# Tuning a minibinder against a Bacteriovorax response regulator domain

The target is a response regulatory domain-containing protein from an unclassified Bacteriovorax, or possibly one domain of it.

Target sequence: MASKIVLVDDDDKIAELSGQSLISKGYDVTIFTEPALAIEFILTHSDVDIIITDNIMPGINGQELIEKCYEERPDLKFILATGDDSSGIEISQYNNSVVIVPKPFKRKDLIDAIEAFK

Starting minibinder, 76 residues: SDEELEELYAEVVRKARGLSKPERNWLYVIFMFSGDSEEVIAILRRFVSAKSREEAERLVREMRELAERLAREEQQ

Structure prediction before any mutation:
Amino acid sequence: MASKIVLVDDDDKIAELSGQSLISKGYDVTIFTEPALAIEFILTHSDVDIIITDNIMPGINGQELIEKCYEERPDLKFILATGDDSSGIEISQYNNSVVIVPKPFKRKDLIDAIEAFK
Amino acid sequence: SDEELEELYAEVVRKARGLSKPERNWLYVIFMFSGDSEEVIAILRRFVSAKSREEAERLVREMRELAERLAREEQQ
Repeated sequence: MASKIVLVDDDDKIAELSGQSLISKGYDVTIFTEPALAIEFILTHSDVDIIITDNIMPGINGQELIEKCYEERPDLKFILATGDDSSGIEISQYNNSVVIVPKPFKRKDLIDAIEAFK
Repeated sequence: SDEELEELYAEVVRKARGLSKPERNWLYVIFMFSGDSEEVIAILRRFVSAKSREEAERLVREMRELAERLAREEQQ
């Protein structure tokens, strides 16, 4: 069963480039630059399995996105991409459904995280 | 060598702490596309060696252009 991935990053060009990097490796990726639209899509599409989100975003940040989606769909898995200054992130409440991938990362690091959920 | 490349990446990360979030994001996305190509290594060495903000800003623009080109090449 192919996993459907949603990728969320508020920077249009970074979101496109990051998404294309995964698509070139055969992943089914849907890209959003607005977290609120991503949340709506995720919660209305039961075939979504994995969420990759940047942490610092205007409006709804990555931690808030994870909280909202997990509350409604605790079966979801999340990859939180964050920089070195991400101290204070609490993920223990999500029962290993959230993995933090520190920046910078190679495509392999991201793929390894995706594959570890399967 | 792999060891020299790892040292370069470590220096890049340290210097990147002085960049804004959008600038750091461009640096990070290059890692996803190219790995250890000579072109990427060359621009990273110039970034580590930059001695002025003007030079660093120019290199970030060059990194954006390189990332966009590499993305196009993967789609073709």

The site combines a target helix bearing Lys13, Ile14, Leu17, Ser18 and Ser21 with a loop that runs from Lys103 through Pro104, Phe105 and Lys106 toward Arg107. The binder lays its helix 2 across both: its Asn25, Trp26, Val29 and Phe33 meet the helix, its Tyr28 and Phe31 meet the loop, and its Met32 spans the two. Binder helices 1 and 4 add further contacts.

Each round tests a script-chosen mutation against the baseline, the best design so far. Nothing here is measured in a laboratory: the structures and all changes in binding are a model's predictions.

## Along the target loop

Round 1 tries F31W, enlarging the binder ring that rests on target Pro104. The modelled interface holds about level, and the baseline is kept. Trp31 reaches target Phe105 and Lys106 as well as Pro104, while binder Glu74 picks up target Ser24. Touching more residues does not automatically make a better design.

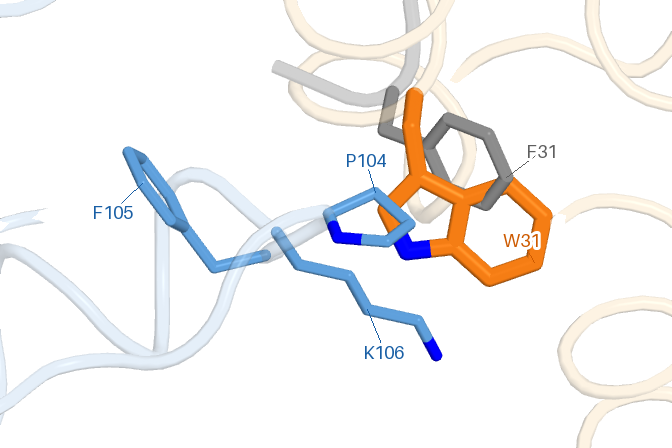
F31W beside target Pro104, Phe105 and Lys106, with the old side chain in gray, the new one in orange and target residues in blue. In every panel, a dashed line is a polar contact in that particular model; the text counts only contacts that most of the models share.

In round 2, Y9N shortens a tyrosine on binder helix 1 that only grazes target Lys106. This makes little difference to the modelled interface, so Tyr9 stays. Asn9 just brushes target Pro104, which suggests that neither side chain contributes much.

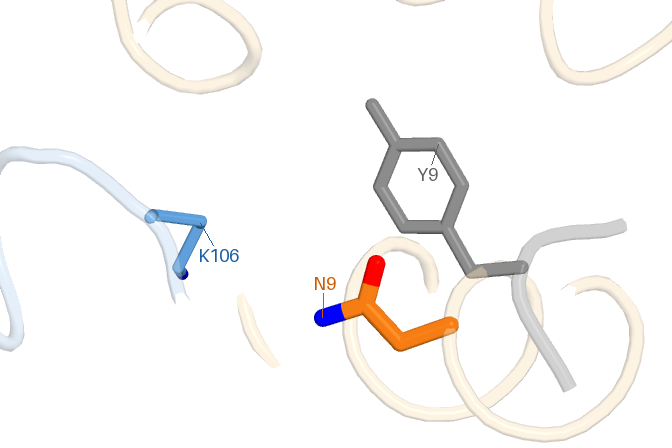
Y9N shown with target Lys106.

Round 3, F31D, puts a short acid in place of the binder ring on target Pro104. The modelled interface deteriorates, and the mutation is dropped. The binder has no reliable placement, so there are no new contacts to read. One plausible cause is the cost of stripping water from a charge beside a nonpolar proline.

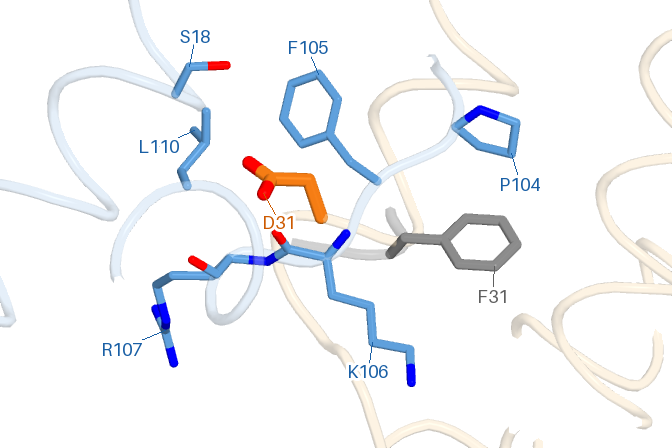
F31D amid target Ser18, Pro104, Phe105, Lys106, Arg107 and Leu110.

Binder Met32 lies against target Ser18 and Phe105, and round 4 changes it with M32N. The result is a poorer modelled interface, so methionine remains. The pose is uncertain, but a short polar amide probably cannot replace a long, flexible, nonpolar chain against an aromatic ring.

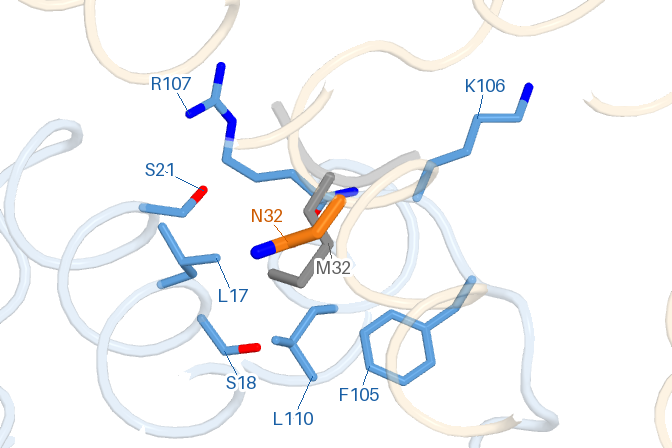
M32N with its target neighbours, including Ser18, Phe105 and Arg107.

## Around target Arg107

Round 5 makes E74H on binder helix 4, where the glutamate forms a salt bridge with target Arg107. Here the modelled interface worsens, and Glu74 is retained. No dependable pose emerges. Histidine is mostly uncharged at neutral pH, so loss of the charge pair is the likely explanation.

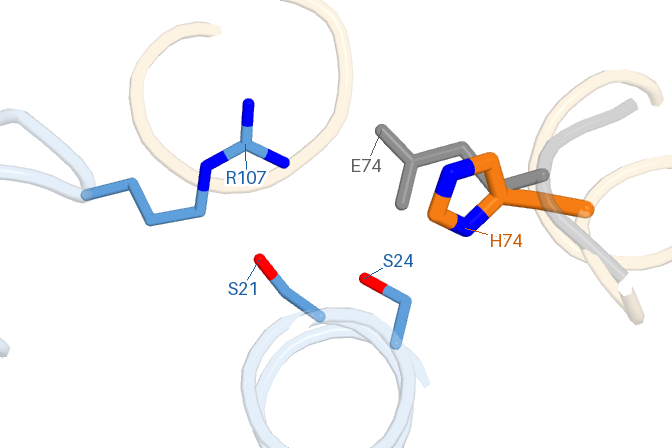
E74H near target Ser21, Ser24 and Arg107.

With F31G, round 6 removes the binder side chain on target Pro104 altogether. The modelled interface is essentially unchanged, and the baseline stands. Gly31 makes a backbone-to-backbone hydrogen bond with target Arg107. Binder Tyr9 also settles on target Pro104 and Lys106, and a backbone hydrogen bond links binder Met32 with target Ser21. These gains may offset the missing ring.

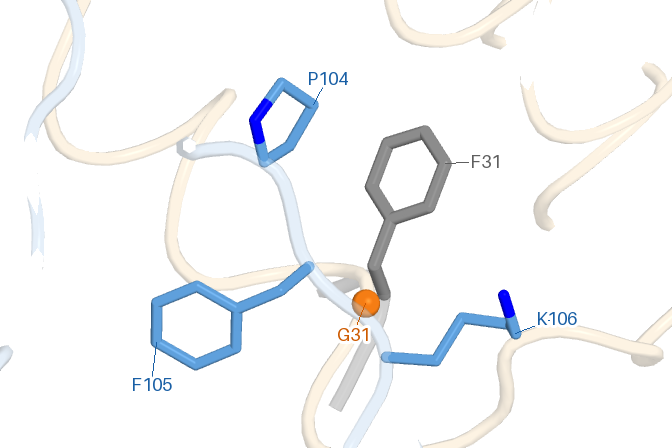
F31G next to target Pro104, Phe105 and Lys106.

## The contact face of binder helix 2

Round 7 introduces F33K where the binder's phenylalanine covers target Leu17 and Ser21. The modelled interface deteriorates, so the lysine is discarded. Although the complex cannot be placed with confidence, a flexible chain ending in a charge is probably a poor substitute for a flat ring on this surface.

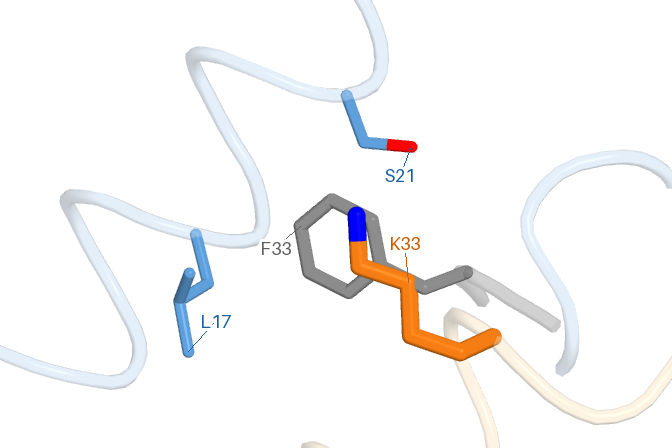
F33K facing target Leu17 and Ser21.

Binder Trp26 leans on target Lys13 and Leu17; round 8 gives it a smaller aromatic group through W26Y. Deterioration of the modelled interface follows, and Trp26 stays. There is no trustworthy pose to inspect. Tryptophan's broad double ring may cover the leucine and the lysine's hydrocarbon stem in a way tyrosine cannot.

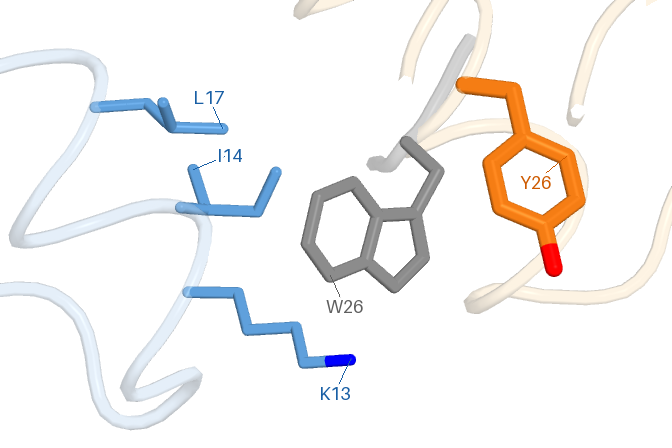
W26Y alongside target Lys13, Ile14 and Leu17.

Round 9, F31L, offers target Pro104 a branched aliphatic chain instead of the binder's ring. The modelled interface loses ground, the pose is unresolved, and Phe31 is kept. Nonpolar character alone is evidently insufficient, yet lost bulk cannot be the whole reason, because glycine is tolerated. Shape may matter more.

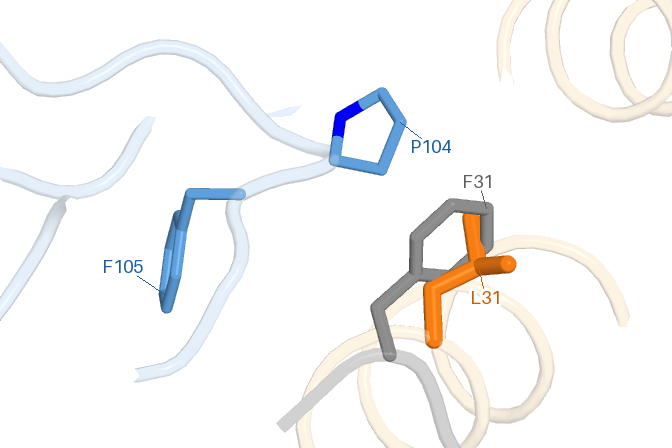
F31L with target Pro104 and Phe105.

In round 10, N25W places a large ring where the binder's asparagine touches target Ile14. On balance the modelled interface neither improves nor deteriorates, and Asn25 remains. Trp25 only skims target Lys13 and Ile14, but its neighbours rearrange. Binder Tyr28 gains contact with target Ile14 and a hydrogen bond to target Lys103, and binder Tyr9 meets target Lys106. Meanwhile, binder Trp26 leaves target Lys13 and Leu17, and binder Lys21 loses its hydrogen bond to the backbone of target Ile56. The gains and losses appear to cancel.

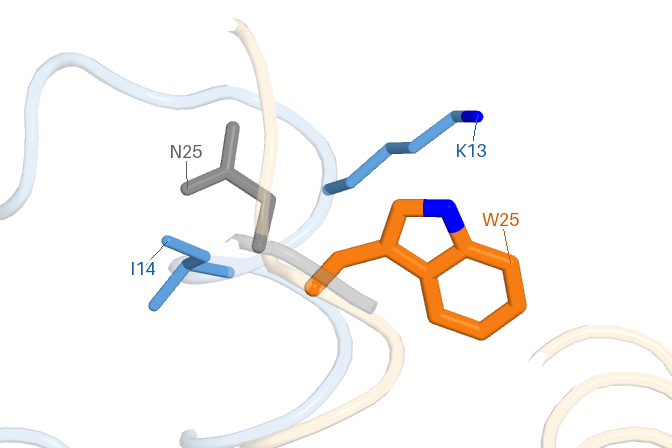
N25W near target Lys13 and Ile14, with the old binder laid onto the new pose.

## Against the target helix

Round 11 tests F33T, shrinking the binder side chain over target Leu17 and Ser21. The modelled interface comes out worse, and the baseline is unchanged. With no reliable pose, the reason is a guess: threonine may be too short to reach, and branching next to the backbone tends to suit helices poorly.

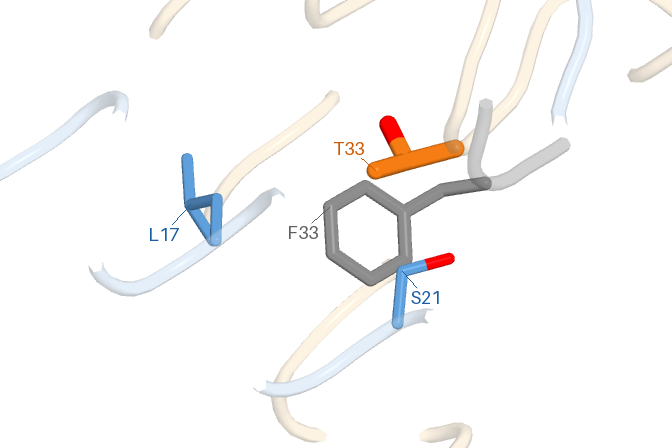
F33T opposite target Leu17 and Ser21.

Binder Val29 sits against target Ile14 and Leu17, and round 12 makes it acidic with V29E. The modelled interface deteriorates, so this mutation is set aside. The binder's position is left in doubt. Most likely, two hydrocarbon side chains offer a carboxylate nothing in exchange for the water it must shed.

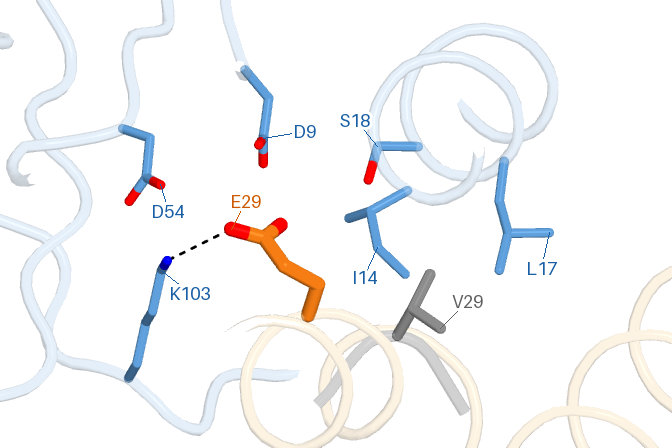
V29E among target residues including Ile14, Leu17, Ser18 and Lys103.

Round 13, F33Y, adds a hydroxyl to the binder ring on target Leu17 and Ser21. The modelled interface improves, and this design becomes the baseline. Tyr33 rests on target Ser21 but no longer on Leu17, while binder Met32 trades target Ser18 for Leu110. Keeping the ring while adding a polar tip may suit the neighbouring serine, although no hydrogen bond appears in this pose and the contacts do not fully explain the gain.

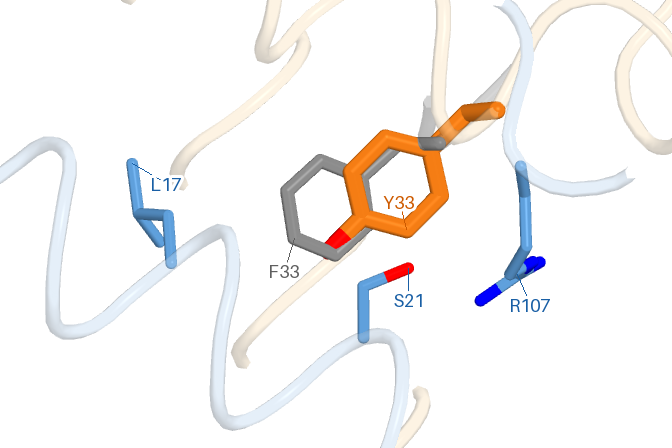
F33Y beside target Leu17, Ser21 and Arg107.

In round 14, Y33E exchanges that binder tyrosine on target Ser21 for glutamate. The modelled interface deteriorates sharply, and Tyr33 is kept. No credible pose results. Taken with lysine and threonine, this suggests that the position needs an aromatic ring, and that polarity without one does not serve.

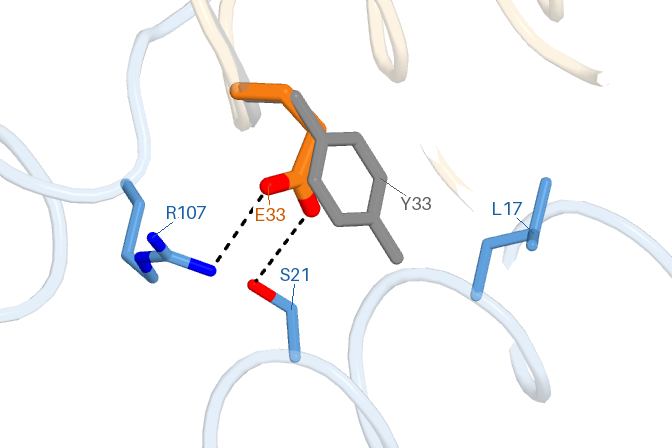
Y33E shown with target Leu17, Ser21 and Arg107.

Round 15 applies V29F, enlarging the binder's valine against target Ile14 and Leu17. The outcome is an improved modelled interface, and Phe29 joins Tyr33 in the baseline. The ring keeps both contacts and extends to target Ser18. Binder Met32 gains a backbone-to-backbone hydrogen bond with target Arg107 while losing target Leu110, and binder Asn25 parts from target Ile14. The patch seems to have room for more nonpolar bulk, a reading that also fits its rejection of glutamate.

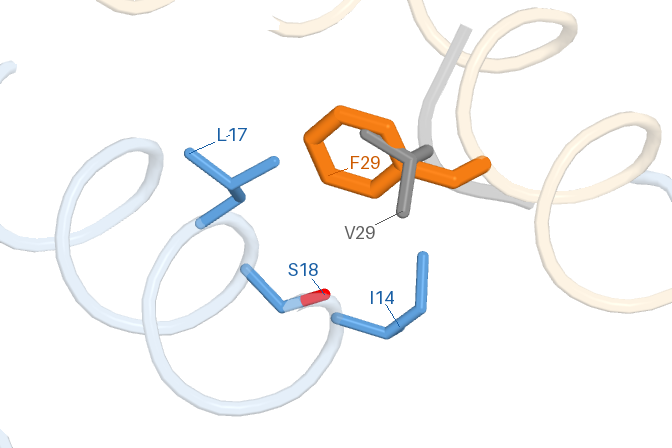
V29F against target Ile14, Leu17 and Ser18.

## From target Pro104 to Arg107

In this baseline, binder Phe31 contacts both Pro104 and Phe105 of the target. Round 16 replaces it through F31M. A large deterioration of the modelled interface follows, so Phe31 stays. The pose is too uncertain to interpret. Like leucine, methionine may take up space without supplying a flat face, though the two are tested on different baselines.

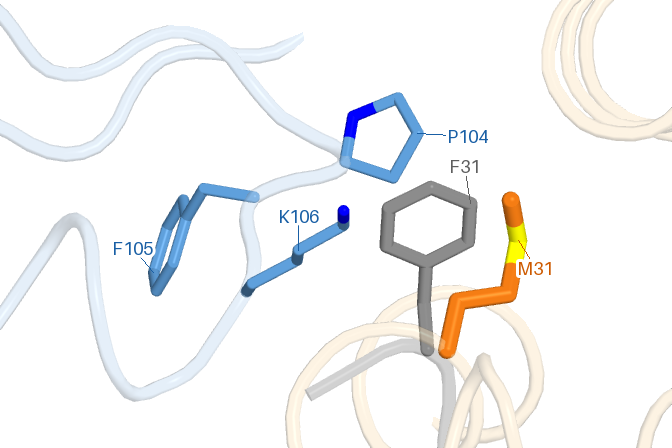
F31M near target Pro104, Phe105 and Lys106.

Round 17 makes D36E in a binder loop, lengthening an aspartate that scarcely reaches target Arg107. The modelled interface improves greatly, and the mutation is carried forward. Glu36 forms a salt bridge with that arginine, probably because one extra methylene brings the same charge within range. Elsewhere, binder Asn25 regains target Ile14 and hydrogen-bonds to target Asp11, and binder Glu74 meets target Ser24, so the benefit may extend beyond the bridge.

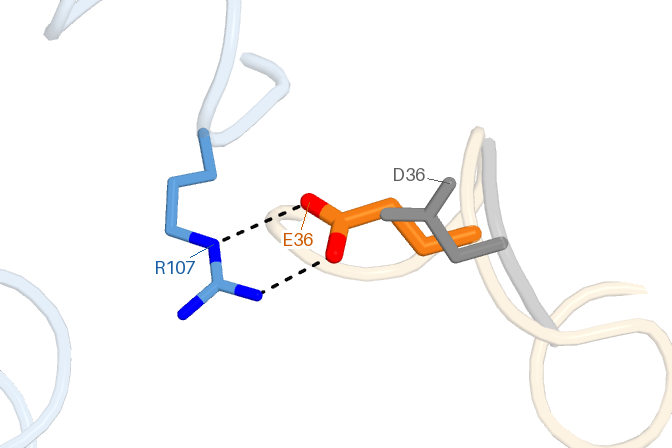
D36E with target Arg107.

## The whole interface

The best design combines F33Y, V29F and D36E. Its modelled interface is far better than the starting one and is predicted with confidence.

Final sequence: SDEELEELYAEVVRKARGLSKPERNWLYFIFMYSGESEEVIAILRRFVSAKSREEAERLVREMRELAERLAREEQQ

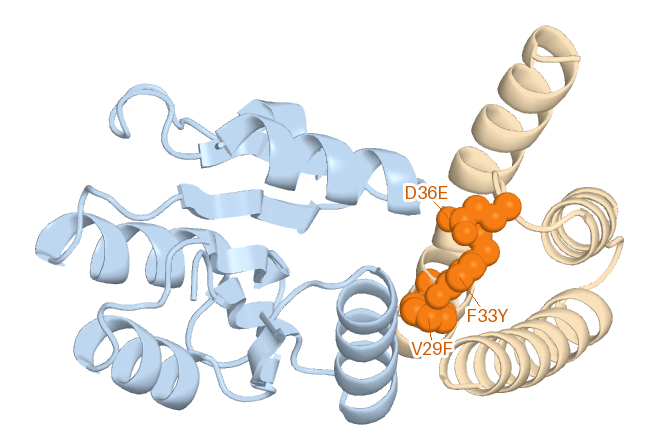
The final complex, with the target in pale blue, the binder in pale orange and the side chains changed by V29F, F33Y and D36E as orange spheres.

The predictions favor a largely aromatic face on binder helix 2. Against the target helix, that means binder Trp26 over target Lys13, Ile14 and Leu17, binder Phe29 over target Ile14, Leu17 and Ser18, and binder Tyr33, which in the final model hydrogen-bonds to target Ser21 and lies against Arg107. Along the target loop, binder Tyr28 and Phe31 cover target Pro104, while the long nonpolar chain of binder Met32 reaches target Phe105. Tyr28 is never varied, so its role rests on contacts alone.

Around target Arg107, the predictions favor acids long enough to form salt bridges, with glutamate at binder positions 36 and 74. Binder positions 9 and 25 look more forgiving, on the evidence of one mutation each.

The binder changes to avoid, by these predictions, are an acid at 29, loss of the ring at 33, a smaller ring at 26, a short polar residue at 32 and loss of the acid at 74. At 31, tryptophan and even glycine do about as well as phenylalanine, whereas aspartate, leucine and methionine are all expected to weaken binding.